A lysine on a strand of the DUF4174 domain-containing protein from Agarivorans offers a binder both a positive charge and a long hydrocarbon stem. This protein is the target, and the binder is an antibody Fv, with its heavy and light chains each numbered sequentially.

Target: MKQVIAAMLLSISGVAMSYPLDSDYWAHRSVLFFAPQQDHAVEQFLADEMRYRCQIQERDLVVVVMTPQQALGKTGPVASHGVSYLRDKYKVEDNKHIAVLIGKDGHEKHRWGATTNWQEVFEIIDAMPMRKQEMLNNTSVCSA

Starting design: VH: DVQLQESGPSLVKPSQTLSLTCSVTGDSITSNSWSWIRKFPGNRLEYMGYVDLSGDTYYNPSLKSRISITRDTSKNQYYLDLNSVTTEDTATYYCANGLGSYWGQGTLVTVSA VL: DIVLTQSPATLSVTPGNSVSLSCRASQSVDFLLHWYQQKSHESPRLLIKYTDKLMSGIPSRFSGSGSGTDFTLSINSVETEDFGMYFCQQRLGISSTFGGGTKLEIK

In silico complex, binder last:
């Protein structure tokens, strides 16, 4: 399915590339971390992603760092016009660190600044109705 | 254990600035987000705003021209300044963490000539 | 702003009976609805966060339900310590509002 993106290059491909990538609706949750530049806050966020990778993955959470120069993180590249679109959609100011938690329904659930409280993020995700259903049939494989 | 304590004047004259301090013990001010909430006579609660872990502030739009929330990480305190007060600002003011799981005891501030 | 309307304004109950308190939002707040109790001369106490997550130390007779615009706080077998004010709060995005409250009093 992921490699079939090229087969969907019809007139709606721009819509399919808009975040939350509409073709991925229901597939994952997201944290979009907007930063004015690749700085210490970005480095800390990426280090945290590695530290909490198991908890992030078991929640179907995709993290993306977006700076004016590039998109970083585990998802594939986001075109520069996609970054501008997402900034407009979530009303993210330039020159600030803003992180936005988005559910599988594409709606914003929470936002914060440069420093992420991952315990709080996971707690919000685990309160989502769809996440509760997922947890009923799945055993956590993370040790903490 | 996390504890919050409000301090400041109990009486403020109209047109002046109401200034309050919240002292936090048992947690670092940079490890949480911190809010100001007030309760009017008649039991109506109003969320005034908060400062997040990075020091960014978010304000109730109804107060946006008059409110300032700041913090001092070296004193482990955060502050409320409310400018140009009127008698309608008479309330009990609470500090709380962002999740609302810890609250101060509240401090009554009366605005009267 | 999202307006939260709580009903009834006052609810009189005999201890041992069960009650339900209503909170209705002017627009969807998803699951991001929280409940507080405030007894006389005390600070608010968070009972339930995110619609139905009971806070540690809160008796299991308290429960929450709902979604979107309609939310309920239920108290099974009310005890004398439960009397006081109850408030709902929404925290969608960076804006937050409280409901007007329900006073739970002895019948």
């Amino acid at each position: 399915m992921k490699q079939v993106i090229a087969a969907m290059l019809l007139s709606i491909s721009g819509v399919a590339m808009s975040y939350p990538l509409d073709s991925d609706y229901w597939a994952h949750r997201s944290v979009l971390f907007f930063a004015p530049q690749q700085d210490h806050a970005v480095e800390q966020f990426l280090a945290d992603e590695m530290r909490y990778r198991c908890q992030i993955q078991e929640r179907d959470l995709v993290v993306v760092v977006m700076t004016p120069q590039q998109a970083l993180g585990k998802t594939g590249p986001v075109a520069s016009h996609g970054v501008s679109y997402l900034r407009d959609k979530y009303k993210v100011e330039d020159n600030k660190h803003i992180a936005v938690l988005i559910g599988k329904d594409g709606h914003e659930k929470h936002r914060w600044g440069a420093t992420t409280n991952w315990q709080e993020v996971f707690e919000i995700i685990d309160a989502m109705p769809m996440r509760k259903q997922e947890m009923l049939n799945n055993t956590s494989v993370c040790s903490a | 254990d996390v504890q919050l304590q409000e301090s400041g004047p109990s009486l403020v004259k109209p047109s002046q600035t109401l200034s309050l301090t919240c002292s936090v013990t048992g947690d670092s001010i940079t490890s949480n987000s911190w809010s100001w909430i007030r309760k009017f006579p008649g039991n109506r609660l109003e969320y005034m705003g908060y400062v997040d872990l990075s020091g960014d502030t978010y304000y109730n739009p109804s107060l946006k021209s008059r409110i300032s929330i700041t913090r001092d990480t070296s004193k482990n305190q955060y502050y409320l300044d409310l400018n140009s007060v009127t008698t309608e600002d008479t309330a009990t003011y609470y500090c709380a963490n962002g999740l609302g799981s810890y609250w101060g005891q509240g401090t009554l501030v009366t605005v009267s000539a | 702003d999202i307006v939260l309307t709580q009903s009834p304004a006052t609810l009189s109950v005999t201890p041992g009976n069960s009650v339900s308190l209503s909170c209705r939002a002017s627009q969807s707040v998803d699951f991001l609805l929280h409940w507080y109790q405030q007894k006389s001369h005390e600070s608010p106490r968070l009972l339930i966060k995110y619609t139905d997550k009971l806070m540690s130390g809160i008796p299991s007779r308290f429960s929450g339900s709902g979604s979107g615009t309609d939310f309920t706080l239920s108290i099974n077998s009310v005890e004398t310590e439960d009397f006081g004010m109850y408030f709902c709060q929404q925290r969608l995005g960076i804006s937050s509002t409280f409901g007007g409250g329900t006073k739970l009093e002895i019948k």

All structures and effects here come from comparing computed models, and none is measured. Each trial edits the parent, meaning the best design so far.

Q: Light Asp30 forms a salt bridge with that lysine, target Lys109, but lies near the like charge of target Asp105. What does light p.Asp30Leu do?

A: Predicted affinity falls sharply, and the complex cannot be modelled with confidence. Losing the salt bridge probably costs more than easing the repulsion gains.

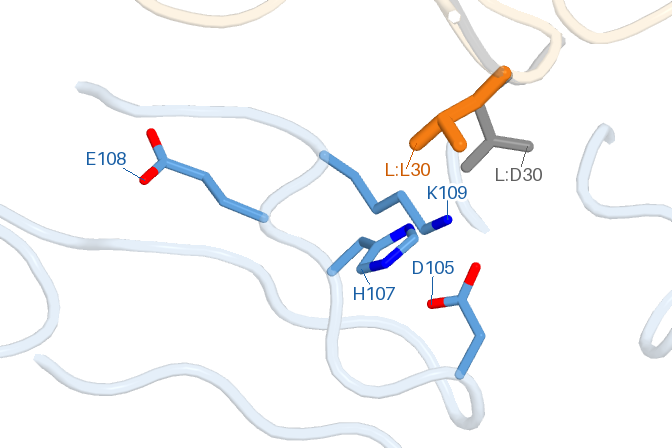
Light p.Asp30Leu is shown with the old side chain gray, the new one orange, and target Asp105, His107, Glu108 and Lys109 blue. Each close-up shows one of several predicted models, with close polar atoms joined by dashes; only those that persist from model to model count as bonds in the text.

Q: Heavy Asp52, in CDR-H2, hydrogen-bonds to the backbone of target Gly113. What follows from heavy p.Asp52Leu?

A: There is a large fall in predicted affinity, with no reliable binding arrangement. Leucine's side chain cannot hydrogen-bond, which may explain the loss.

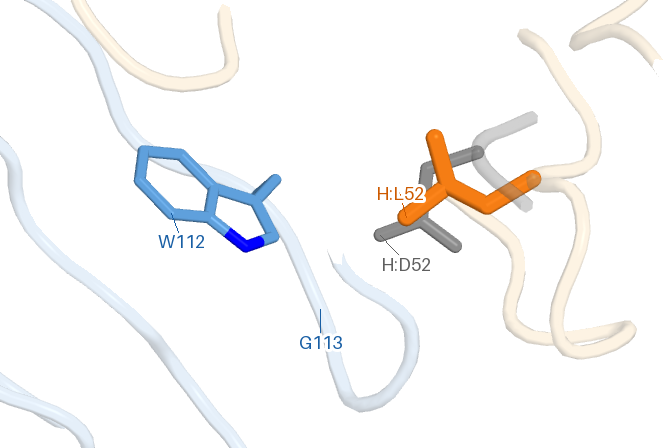
Heavy p.Asp52Leu appears beside target Trp112 and Gly113.

Q: Light Phe31, in CDR-L1, rests against target Lys109, Ile124, Ala127, Met128 and Pro129. How does light p.Phe31Met fare?

A: Predicted affinity falls steeply, leaving the binder's placement uncertain. Methionine is also hydrophobic, so this largely nonpolar patch seems to prefer the particular shape of a phenyl ring.

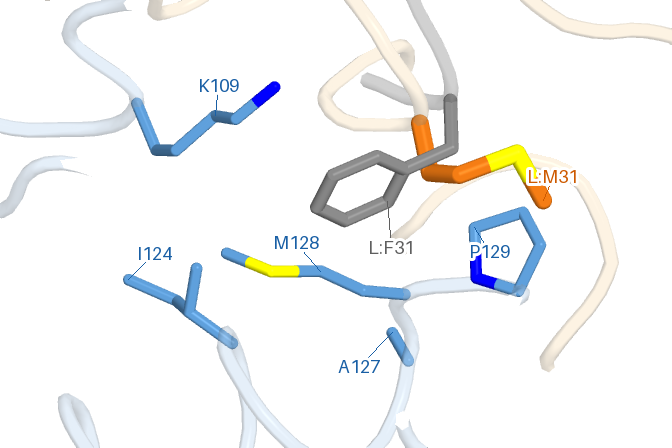
Light p.Phe31Met is drawn with target Lys109, Ile124, Ala127, Met128 and Pro129.

Q: Light p.Asp30Glu lengthens the CDR-L1 acid that pairs with target Lys109. What happens?

A: Predicted affinity falls. Glutamate keeps the salt bridge and remains near target Asp105, so the contacts do not explain the difference.

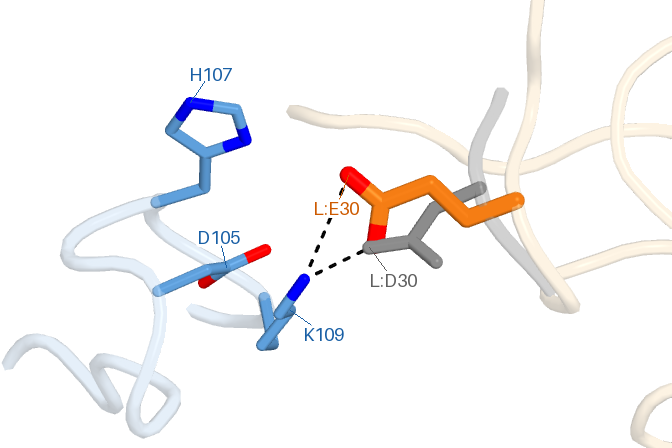
Target Asp105, His107 and Lys109 accompany light p.Asp30Glu.

Q: Heavy p.Asp52Tyr puts an aromatic ring in place of the acid bonded to target Gly113. Which way does the prediction move?

A: This edit brings a fall in predicted affinity. Tyrosine lies against target Trp112 and Gly113, but the backbone hydrogen bond is gone, and the new packing apparently does not compensate.

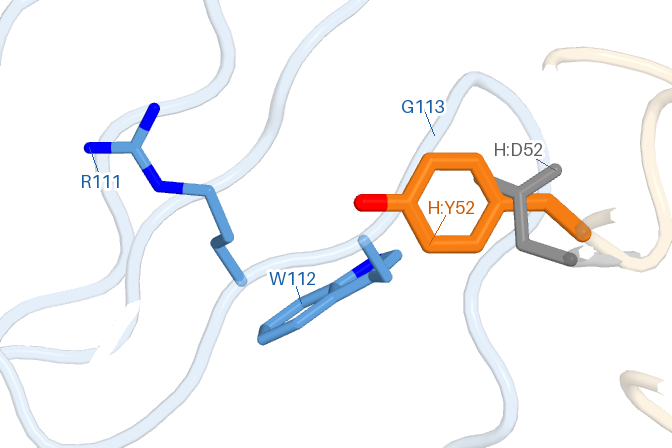
Heavy p.Asp52Tyr is shown with target Arg111, Trp112 and Gly113.

Q: Light p.Asp30Asn puts a neutral amide where aspartate pairs with target Lys109, near target Asp105. What is the effect?

A: Predicted affinity falls far below the parent's, and no dependable model of the complex emerges. Asparagine is about the size of aspartate, yet both neutral replacements fare worse than glutamate, suggesting that the negative charge matters most.

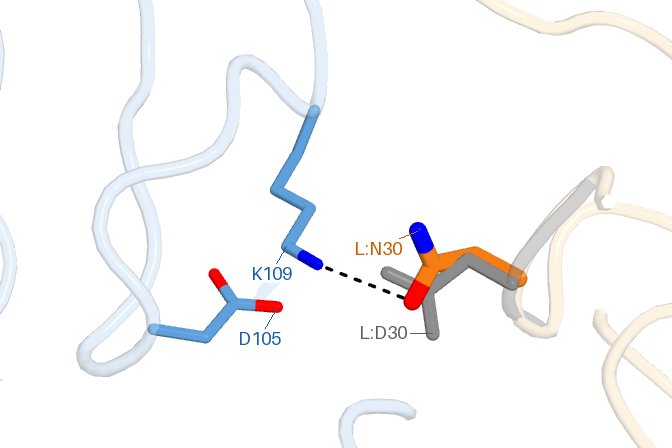
Light p.Asp30Asn appears with target Asp105 and Lys109.

Q: What if heavy p.Asp52Lys reverses the charge of the residue bonded to the backbone of target Gly113?

A: A steep fall in predicted affinity follows, and the new contacts are too uncertain to read. Like leucine and tyrosine, lysine probably cannot stand in for a short hydrogen-bond acceptor.

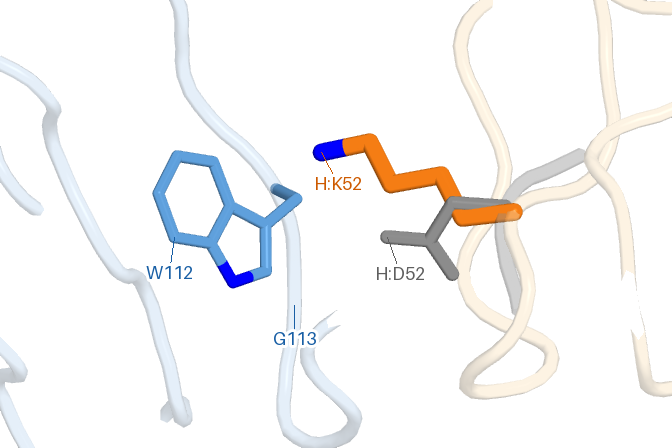
Target Trp112 and Gly113 are drawn beside heavy p.Asp52Lys.

Q: Heavy Ser31, in CDR-H1, only grazes target Asn117, while light Ile94, in CDR-L3, leans on target Arg111. What do heavy p.Ser31Gly and light p.Ile94Asp do together?

A: Predicted affinity rises, and both edits pass into the parent. Heavy Gly31 has no consistent target contact, light Asp94 still lies against target Arg111, and light Asp30 gains packing against target Lys109. An acid beside arginine is plausibly favorable, but no salt bridge appears there, and neither edit can be credited alone.

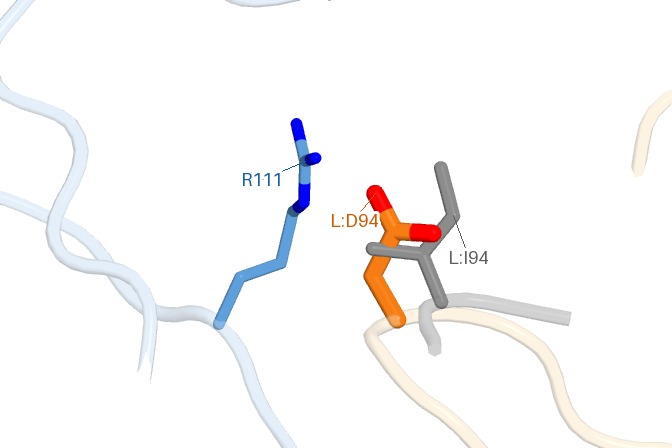
Light p.Ile94Asp is shown next to target Arg111.

Q: In this parent, light Phe31 touches target Ile124, Ala127, Met128 and Pro129. How does light p.Phe31Trp compare?

A: Predicted affinity falls heavily, with no trustworthy placement of the binder. The larger ring may not fit. Together with the methionine result, this suggests that being hydrophobic or aromatic is not enough here.

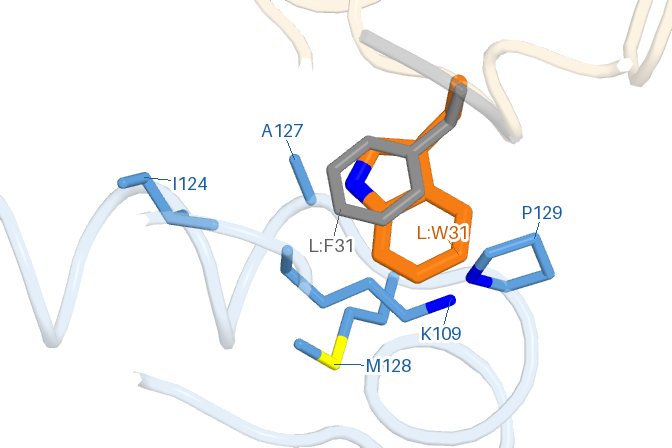
Light p.Phe31Trp appears among target Lys109, Ile124, Ala127, Met128 and Pro129.

Q: Heavy Gly98, in CDR-H3, makes no lasting contact with the target. What comes of heavy p.Gly98Arg?

A: The result is a rise in predicted affinity, and the edit is carried forward. Arginine hydrogen-bonds to the backbone of target Arg111. Its long side chain likely brings a donor to a strand that glycine cannot reach.

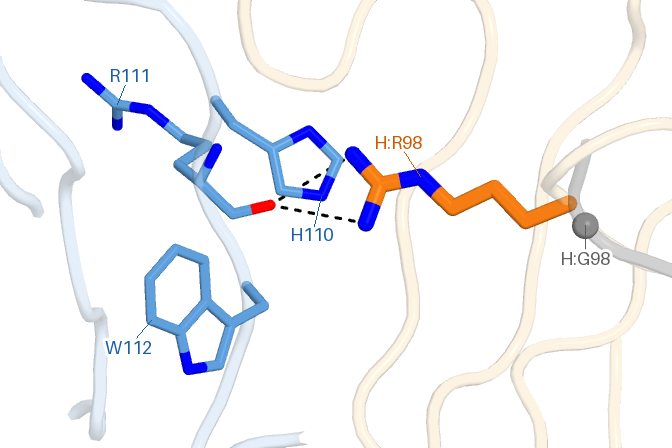
Heavy p.Gly98Arg is drawn with target His110, Arg111 and Trp112.

Q: Heavy Asp56, in CDR-H2, hydrogen-bonds to the backbone of target Ala114. How does heavy p.Asp56Arg fare?

A: Predicted affinity rises, so this design becomes the parent. Arginine gives up that bond and settles against target Gly113, close to the like charge of target Arg111. The packing may outweigh those costs, though the contacts alone do not clearly explain the gain.

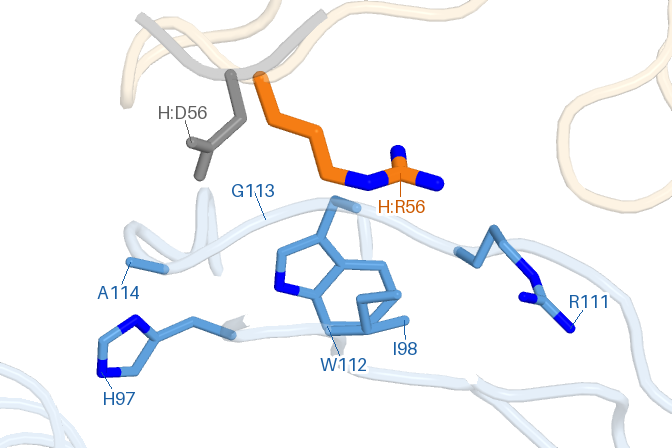
Heavy p.Asp56Arg is shown with target His97, Ile98 and Arg111 through Ala114.

Q: Light Asp94 sits against target Arg111. What does light p.Asp94Lys do?

A: Predicted affinity falls sharply, and the modelled complex becomes unreliable. Both isoleucine and aspartate are accommodated here, so repulsion between lysine and the target arginine is a reasonable inference.

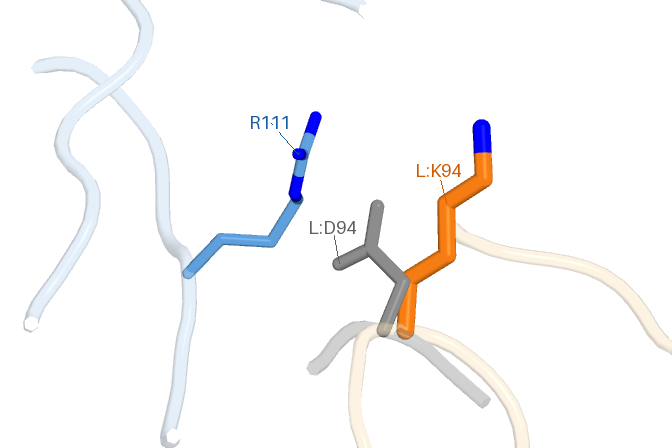
Light p.Asp94Lys appears beside target Arg111.

Q: Heavy Asp52 still bonds to the backbone of target Gly113, now in a parent carrying heavy Arg56 and Arg98. What does heavy p.Asp52Tyr do in this setting?

A: This time the fall in predicted affinity is large. Tyrosine again trades the bond for packing against target Trp112 and Gly113. The hydrogen bonds from heavy Ser54 to the target Ala114 backbone and from heavy Arg98 to target His110 also disappear, as does the contact of light Phe31 with target Lys109. The bulky ring may shift the wider interface.

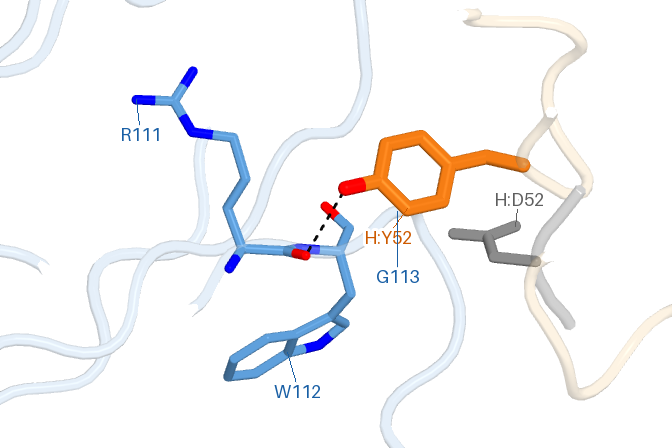
Target Arg111, Trp112 and Gly113 accompany heavy p.Asp52Tyr.

Q: Light Gly93, in CDR-L3, shares a backbone-to-backbone hydrogen bond with target Lys109. What follows from light p.Gly93Phe?

A: Predicted affinity falls a long way. Phenylalanine touches target Glu108, but the backbone bond is lost. Heavy Arg56 also loses contact with target Gly113, and heavy Arg98 loses its bond to target His110. Glycine probably allows a closeness to the strand that a large side chain prevents.

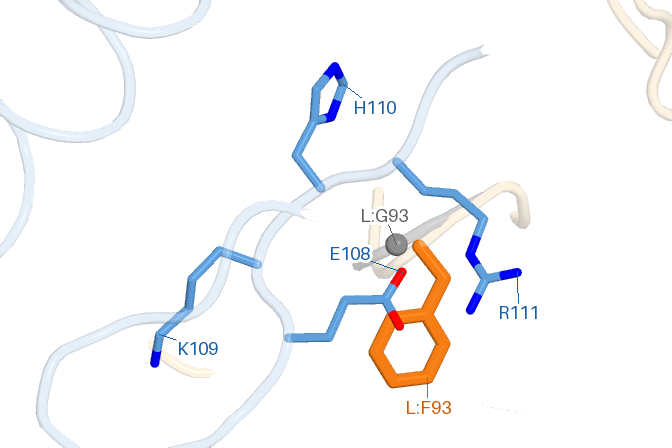
Light p.Gly93Phe is drawn with target Glu108, Lys109, His110 and Arg111.

The best design overall carries heavy p.Ser31Gly, p.Asp56Arg and p.Gly98Arg, together with light p.Ile94Asp. Its predicted affinity is far above that of the start, and its interface is modelled with confidence.

Final design: VH: DVQLQESGPSLVKPSQTLSLTCSVTGDSITGNSWSWIRKFPGNRLEYMGYVDLSGRTYYNPSLKSRISITRDTSKNQYYLDLNSVTTEDTATYYCANRLGSYWGQGTLVTVSA VL: DIVLTQSPATLSVTPGNSVSLSCRASQSVDFLLHWYQQKSHESPRLLIKYTDKLMSGIPSRFSGSGSGTDFTLSINSVETEDFGMYFCQQRLGDSSTFGGGTKLEIK

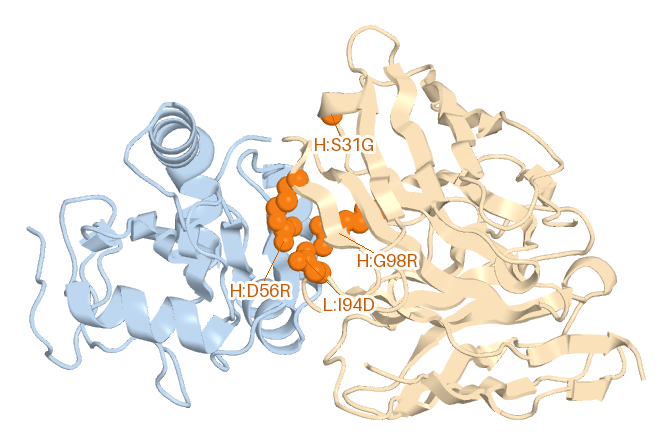
The whole final complex shows the target pale blue, the binder pale orange, and side chains that differ from the start as orange spheres.

The predictions favor a binder that hydrogen-bonds to the target backbone from Lys109 to Ala114. That means a short acid at heavy 52, glycine at light 93, and a long arginine at heavy 98. They also prefer arginine to aspartate at heavy 56, for less clear reasons.

Around target Lys109, they favor aspartate at light 30 for the salt bridge and phenylalanine at light 31 for the adjoining nonpolar patch. Aspartate at light 94 appears to suit target Arg111, though its gain over isoleucine is seen only alongside heavy Gly31. Salt bridges from light Lys49 to target Glu123 and from light Asp52 to target Lys132 persist, but no trial tests them.

The models argue against neutralizing or lengthening light Asp30, exchanging light Phe31 for methionine or tryptophan, adding bulk at light 93, placing a positive charge at light 94, or giving up the backbone bond of heavy Asp52.